The target is a ubiquitin-conjugating (E2) enzyme from a flowering plant.

Target sequence: MTSSSAAARKALSKIASNRLQKELVEWQVNPPAGFKHKVTDNLQRWVIEVTGAPGTLYANETYQLQVDFPEHYPMEAPQQVIFLHPAPLHPHIYSNGHICLDILYDSWSPAMTVSSICISILSMLSSSTVKQRPEDNDRYVKNCRNGRSPKETRWWFHDDKV

The site combined one face of a helix near the target's N terminus (Lys14, Ile15, Asn18, Arg19 and Lys22) with loop residues, among them Ser13, His72, Pro74, Met75, Glu76, Pro110 and Ala111. The binder was a 70-residue miniprotein that met this surface with two helices.

Starting design: QEEEEEEEEEKDLKEYRAELMRQLRILLREFMRTGSAEALRKLERYIKIFKNFIKYYAMIREEMEKRRQQ

Folding the sequences together gives this model.
Amino acid sequence: MTSSSAAARKALSKIASNRLQKELVEWQVNPPAGFKHKVTDNLQRWVIEVTGAPGTLYANETYQLQVDFPEHYPMEAPQQVIFLHPAPLHPHIYSNGHICLDILYDSWSPAMTVSSICISILSMLSSSTVKQRPEDNDRYVKNCRNGRSPKETRWWFHDDKV
Amino acid sequence: QEEEEEEEEEKDLKEYRAELMRQLRILLREFMRTGSAEALRKLERYIKIFKNFIKYYAMIREEMEKRRQQ
């Protein structure tokens, strides 16, 4: 296990810290339905329990989502949004937990919140009619073990203009 | 109380903008010195951060104005 996943994370800016503290308070008072934030001392890393919606393929299933924040949040998207093992079986979720969802990357806006990310992910799960991995799962996961970043590899999968 | 919190937030936003501008100047100078692709990528990243800050600042100012009218 010598393949380090992390470049060193920079400390949160004061703006990022204040924003995340406000979001944390909102989660304590009115968490989005189907989600529980697991309390930690580390504001830069949230772990969120996700429960699949009734009437979907994921009903009564629970998963853990990890969100890592960059120094300049929310001017930048979260540094990583990833399912911890075991990841849900879904055409846009890779077996290593990586999520192909454009708001996490090119479509990020500072108006978005952790709650809006969570709701978008639940919507993505809820809309699926099949439980399967992406067609390129093995190639993608192999490329990640070879040291490619999630953003570089996601770029290949998301066939947008660069 | 609420006014003090708003004044502190406004101060924090102004300091953050100033720091972004310092970073942009440094990154521009480095790009102009080297012409490197890495220097350009760093500059482009901070330009995007600054553009998003302008949106964020507008959002915060709008929230402050709404609170004052209530």

All structures and effects on binding described here were computed, and none was measured. Each round was compared with the parent sequence, the best design up to that point.

Round 1 put tryptophan in place of Asp12 and phenylalanine in place of Leu13, both in the binder's first helix. Asp12 had lain against the target's Lys14, forming a salt bridge with it and a hydrogen bond to Asn18, while Leu13 had touched Ile15. The pair was predicted to be tolerated, with no gain, and was not kept. Trp12 rested on Lys14 and Asn18 and Phe13 on Ile15, but the polar bonds were gone, as was a salt bridge from the binder's Glu8 to Lys14. Added nonpolar surface may have offset those losses.

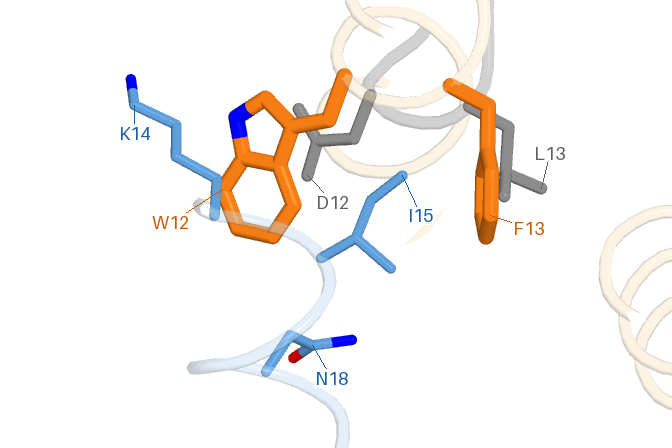
Tryptophan in place of Asp12 and phenylalanine in place of Leu13, with old side chains gray, new ones orange and the target's Lys14, Ile15 and Asn18 blue. Throughout, dashed lines are the polar contacts of just the one model drawn; the discussion ignores those that don't recur across predictions.

Round 2 tried leucine in place of Phe53, a second-helix residue that sat against the target's Met75. Predicted affinity decreased, and the change was dropped. The variant could not be placed reliably on the target, so its contacts were unknown. A branched side chain may have filled the space less well than a flat ring.

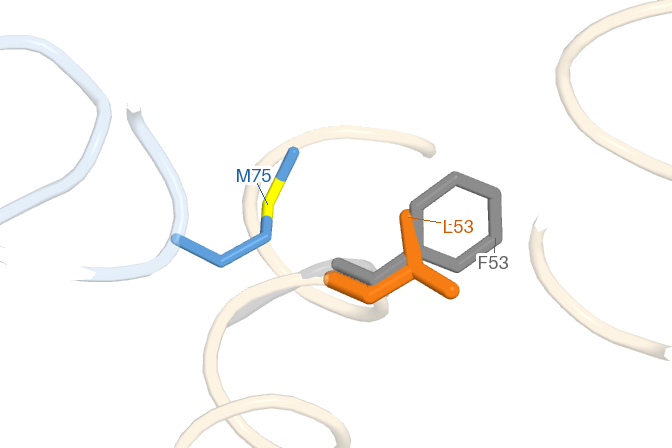
Leucine in place of Phe53, beside the target's Met75.

In round 3, aspartate went in place of Glu6, which lay early in the first helix without lasting contact with the target. Computed binding held level, and the parent sequence stood. Asp6 kept the negative charge and likewise stayed clear of the interface.

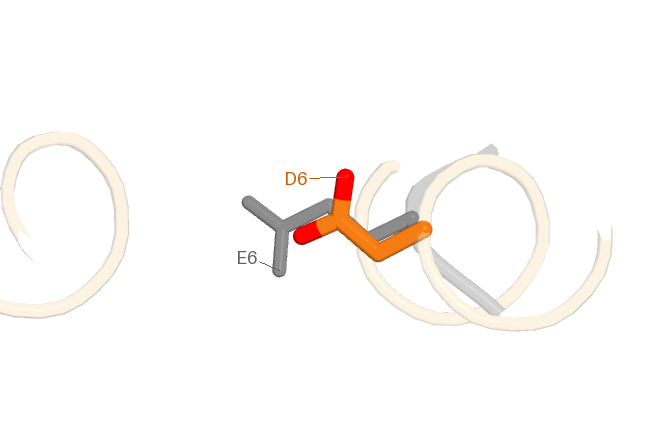
Aspartate in place of Glu6, with no target residue near enough to show.

Round 4 placed threonine in place of Ile49, which reached from the second helix to the target's His72, Met75 and Glu76. Computed binding went down sharply, so isoleucine stayed. No dependable binding pose emerged. Threonine is smaller and carries a hydroxyl, and it probably could not supply the nonpolar bulk that had fitted against this loop.

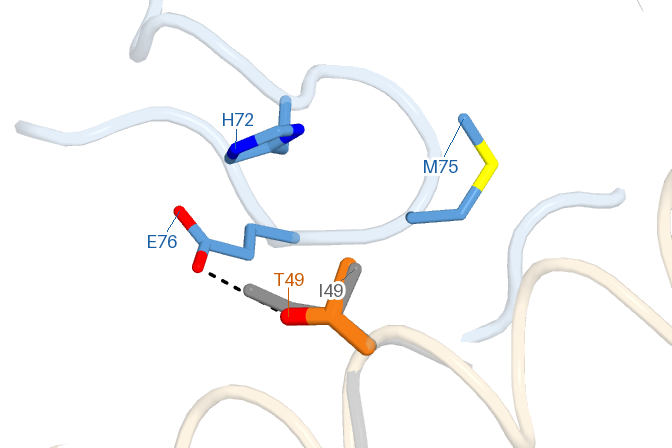
Threonine in place of Ile49, with the target's His72, Met75 and Glu76.

Round 5 returned to the binder's contact with the target's Met75, using tyrosine in place of Phe53. Predicted affinity was about the same, and phenylalanine was retained. Tyr53 only grazed Met75, which suggested that having an aromatic ring here mattered more than the closeness of that contact.

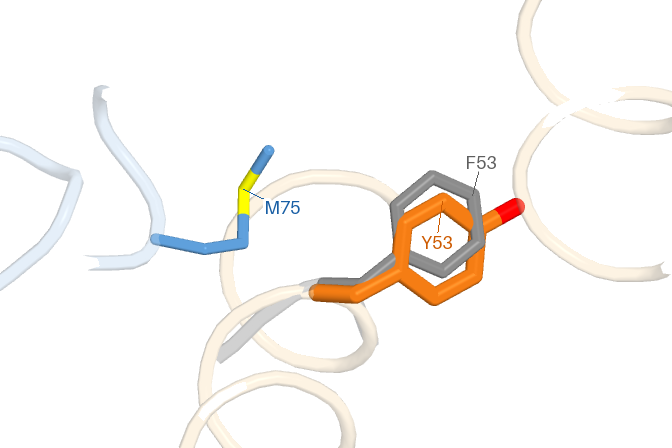
Tyrosine in place of Phe53, near the target's Met75.

Round 6 introduced isoleucine in place of Lys55, a second-helix residue lying against the target's Pro110. The change was predicted to be advantageous and entered the parent sequence. Ile55 touched the same proline. A proline ring offers a hydrocarbon surface with no charge to pair with, so a compact nonpolar side chain probably suited it better than a flexible, charged one.

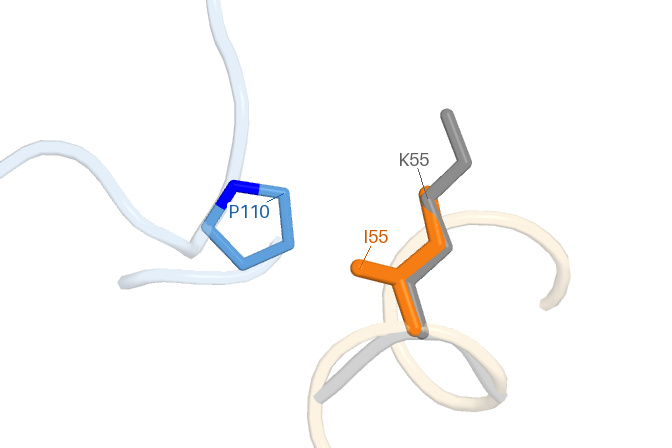
Isoleucine in place of Lys55, against the target's Pro110.

Round 7 tested glutamine in place of Phe53, the ring next to the target's Met75. Predicted affinity decreased steeply, and the change was discarded. The model found no convincing arrangement for the complex. Glutamine lacks both the ring and the nonpolar character, and its amide was probably a poor neighbour for methionine.

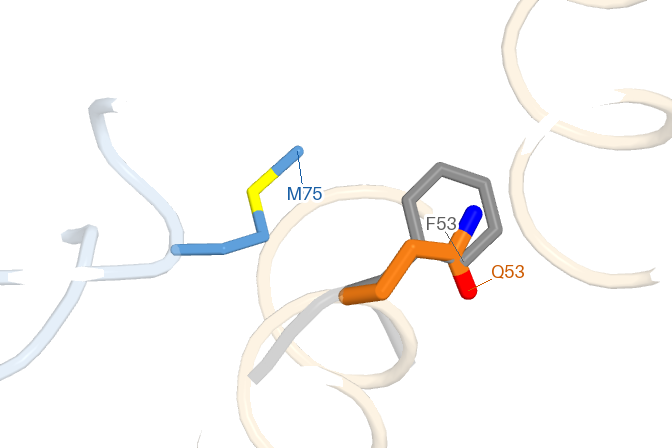
Glutamine in place of Phe53, with the target's Met75.

Round 8 put isoleucine in place of Tyr16. From the first helix, this tyrosine had touched the target's Ser13, Ile15, His72 and Met75 and made a hydrogen bond to His72. The change was predicted to be severely damaging and was not adopted. The variant's position on the target was uncertain. Isoleucine cannot form that hydrogen bond and was probably too short to span the target's helix and loop, though the round did not separate these effects.

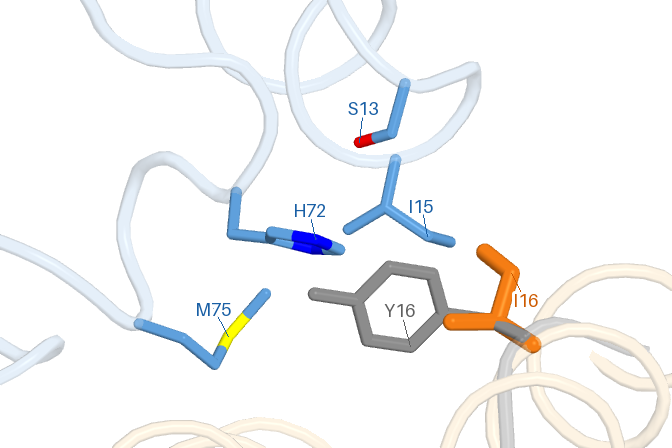
Isoleucine in place of Tyr16, laid onto the earlier design's pose, with the target's Ser13, Ile15, His72 and Met75.

In round 9 the binder carried methionine in place of Phe53, again opposite the target's Met75. Computed binding went down, leaving the parent sequence unchanged. Met53 still lay against Met75, so a nonpolar contact alone seemed insufficient. Taken with leucine, tyrosine and glutamine, the result pointed to a preference for an aromatic ring, perhaps for its rigid, broad face.

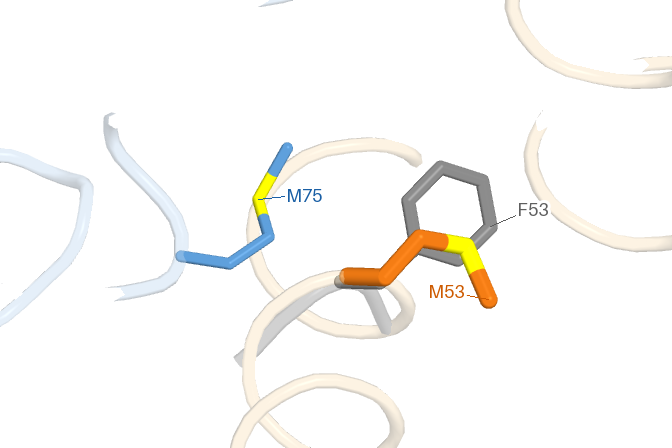
Methionine in place of Phe53, next to the target's Met75.

Round 10 tried aspartate in place of Ile55, the binder residue resting on the target's Pro110. Predicted affinity decreased, and isoleucine remained. Asp55 made no lasting contact with the target, although the binder's Arg45 newly lay against Glu76. A short, charged side chain probably had little to offer the proline ring, in keeping with the earlier preference for isoleucine over lysine.

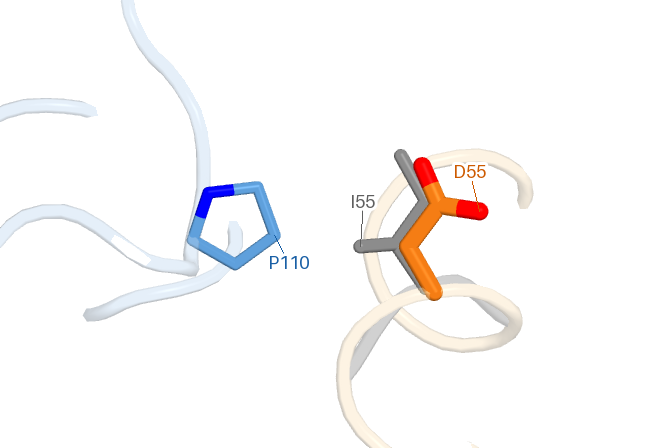
Aspartate in place of Ile55, near the target's Pro110.

Round 11 combined methionine in place of Arg45 with histidine in place of Tyr46, both in the second helix. Arg45 had formed a salt bridge with the target's Glu76, and Tyr46 had leaned on His72 and hydrogen-bonded to it. Together the changes were predicted to be damaging, and neither was kept. Met45 only brushed Glu76, and His46 had no stable hold on the target. Either loss could have been responsible.

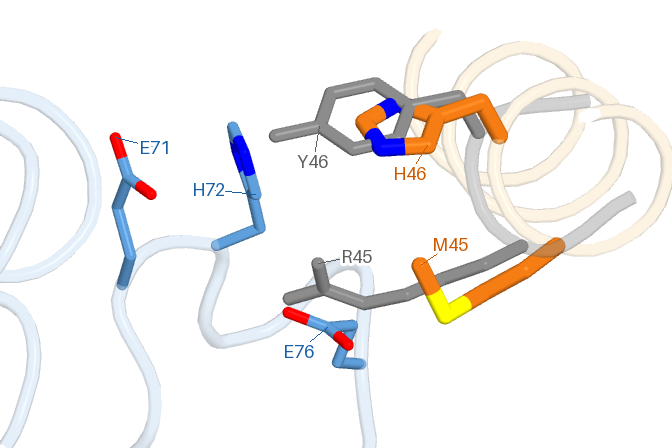
Methionine in place of Arg45 and histidine in place of Tyr46, with the target's Glu71, His72 and Glu76.

Round 12 placed phenylalanine in place of Glu9, a first-helix residue that had formed a salt bridge with the target's Lys22. Predicted affinity increased greatly, and the variant became the parent sequence. Phe9 settled against Ile15 and Asn18 on the target's helix, while the salt bridge disappeared and the binder's Asp12 no longer packed against Lys14. Covering nonpolar surface at Ile15 was probably worth more than an ion pair that had to compete with water.

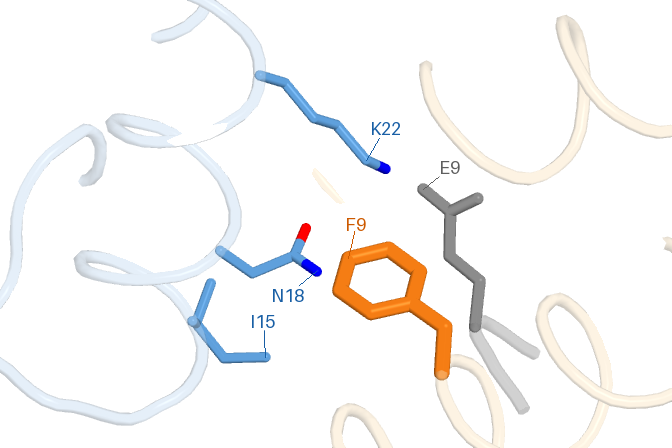
Phenylalanine in place of Glu9, with the target's Ile15, Asn18 and Lys22.

Round 13 used alanine in place of Glu62, late in the second helix and without a regular partner on the target. The change was predicted to be tolerated but brought no benefit, so it was left out. Ala62 also stayed off the target, and the charge there appeared dispensable.

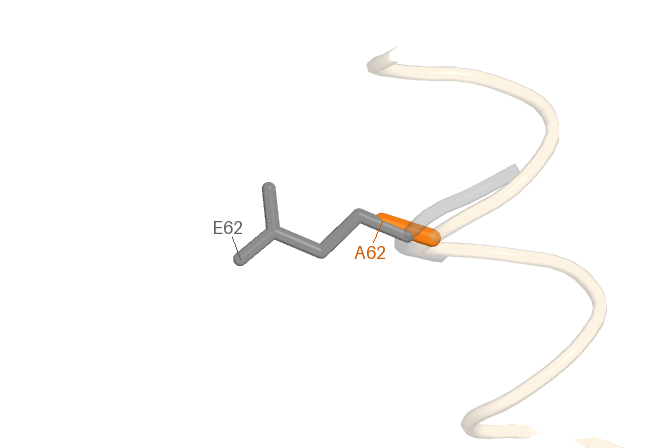
Alanine in place of Glu62, with no target residue close by.

In round 14, arginine went in place of Tyr57, another second-helix residue with no persistent target contact. Computed binding went down by a large margin, and tyrosine was retained. Arg57 did not engage the target either, but the binder's Phe9 and Leu13 both lost touch with the target's Ile15, while Asp12 again packed against Lys14. The effect seemed indirect: Tyr57 may have helped hold the two helices in the arrangement that presented the first to the target.

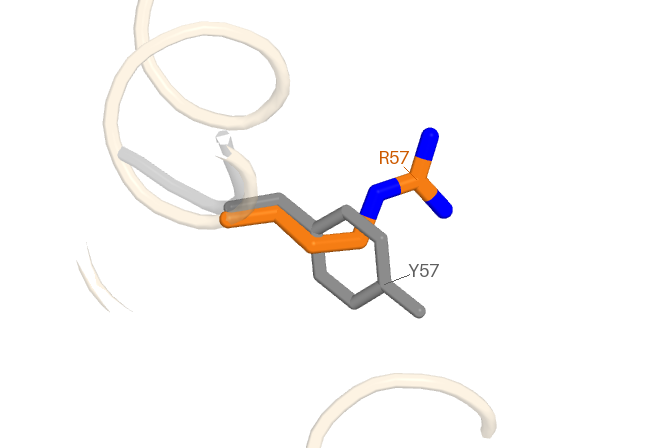
Arginine in place of Tyr57, with no target residue within drawing range.

Round 15 tested leucine in place of Tyr46, the binder residue that lay against the target's His72 and shared a hydrogen bond with it. Predicted affinity decreased markedly, and the change was rejected. Leu46 failed to keep contact with the target, as histidine had in round 11. Tyrosine's long reach, with a hydroxyl at the tip of its ring, probably allowed it to engage His72.

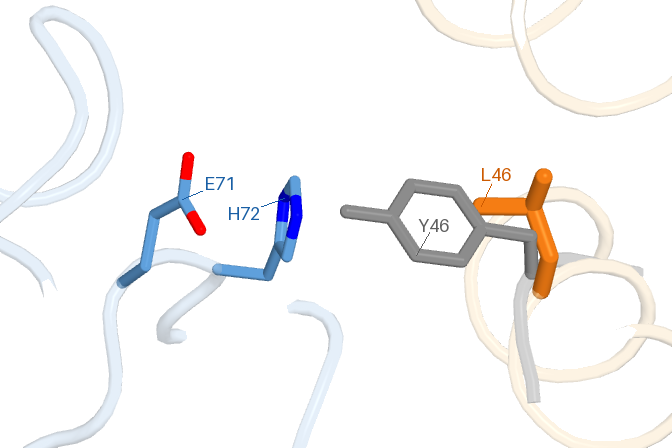
Leucine in place of Tyr46, with the target's Glu71 and His72.

Round 16 paired lysine in place of Leu28, in the first helix, with glutamate in place of Ala37, in the second. Neither original residue had been in sustained contact with the target. Computed binding went up, and both changes joined the parent sequence. The new residues also stayed off the interface, so the contacts did not explain the gain, and neither change could be credited alone.

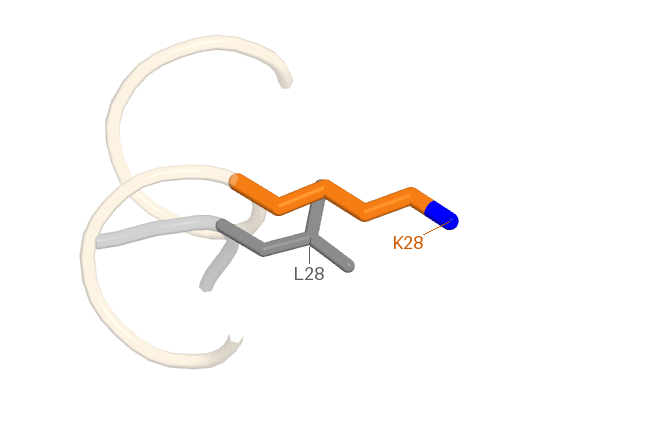
Lysine in place of Leu28, with no target residue near enough to appear.

Round 17 put glutamine in place of Glu2 and methionine in place of Leu13, both in the first helix. Glu2 had no regular target contact, while Leu13 touched the target's Ile15. Predicted affinity was essentially unchanged, and the pair was not taken forward. Gln2 remained free and Met13 kept the Ile15 contact. Elsewhere, the binder's Glu8 gained a salt bridge with Lys14 and Asp12 packed against that lysine, whereas Phe9 left Ile15 and Asn18, and Tyr56 left Pro110. These shifts may have balanced out.

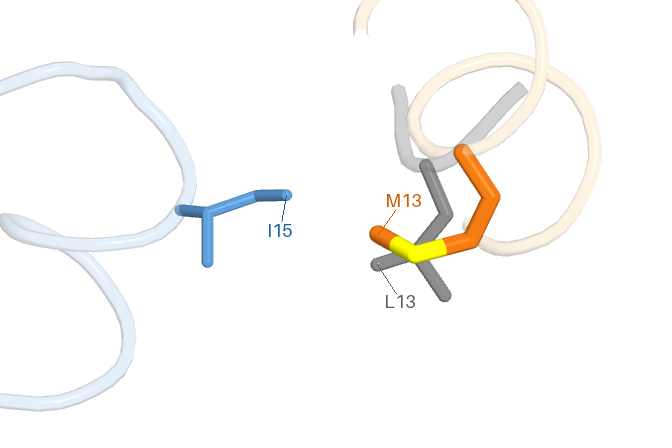
Methionine in place of Leu13, against the target's Ile15.

Round 18 tried methionine in place of Glu44, a second-helix residue that did not consistently meet the target. Computed binding stayed about where it was, and so did the parent sequence. Met44 found no partner on the target either, which probably left its nonpolar side chain little to contribute.

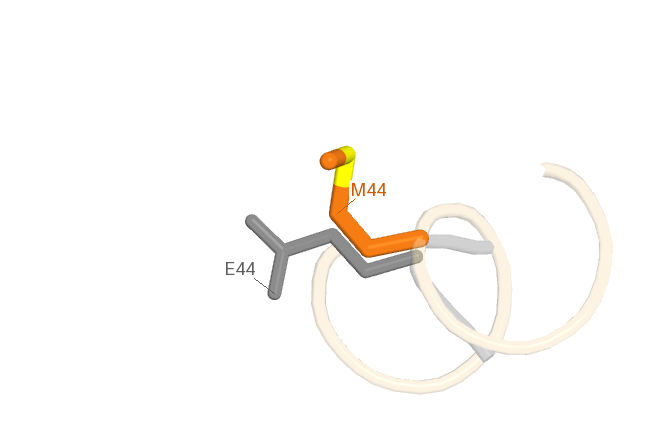
Methionine in place of Glu44, with no target residue in range.

The best design overall was the one from round 16. It carried phenylalanine in place of Glu9, lysine in place of Leu28, glutamate in place of Ala37 and isoleucine in place of Lys55. Its predicted binding was far above that of the starting design, and its interface was modelled with confidence.

Final design: QEEEEEEEFEKDLKEYRAELMRQLRILKREFMRTGSEEALRKLERYIKIFKNFIIYYAMIREEMEKRRQQ

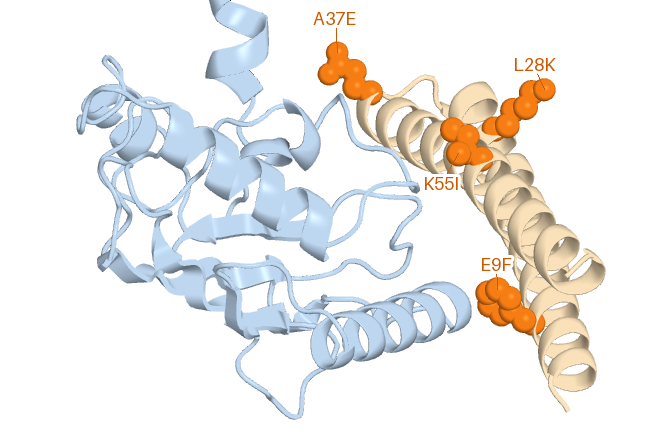
The whole final complex, with the target pale blue, the binder pale orange and side chains that differ from the start as orange spheres.

For this target, the predictions favored nonpolar cover over Ile15, Met75 and Pro110, with tyrosines reaching His72. In the binder's first helix, that meant phenylalanine at position 9, even at the cost of a salt bridge, and tyrosine at 16. Position 13 accepted leucine, phenylalanine or methionine, though the latter two were tested only alongside other changes. In the second helix, the predictions favored tyrosine at 46, the nonpolar bulk of isoleucine at 49, an aromatic ring at 53 and isoleucine at 55.

Other modelled contacts were never tested singly: salt bridges from the binder's Asp12 and Arg45 to the target's Lys14 and Glu76, a hydrogen bond from its Asn52 to the Met75 backbone, and packing by its Tyr56 and Met59 around Pro110. The predictions argued against aliphatic replacements for the binder's Tyr16, Tyr46 and Phe53, polar replacements at 49 and 53, and charge at 55. Away from the interface, they favored the pairing of Lys28 and Glu37 and keeping Tyr57, whose replacement by arginine sharply lowered computed binding even though it had no lasting contact with the target.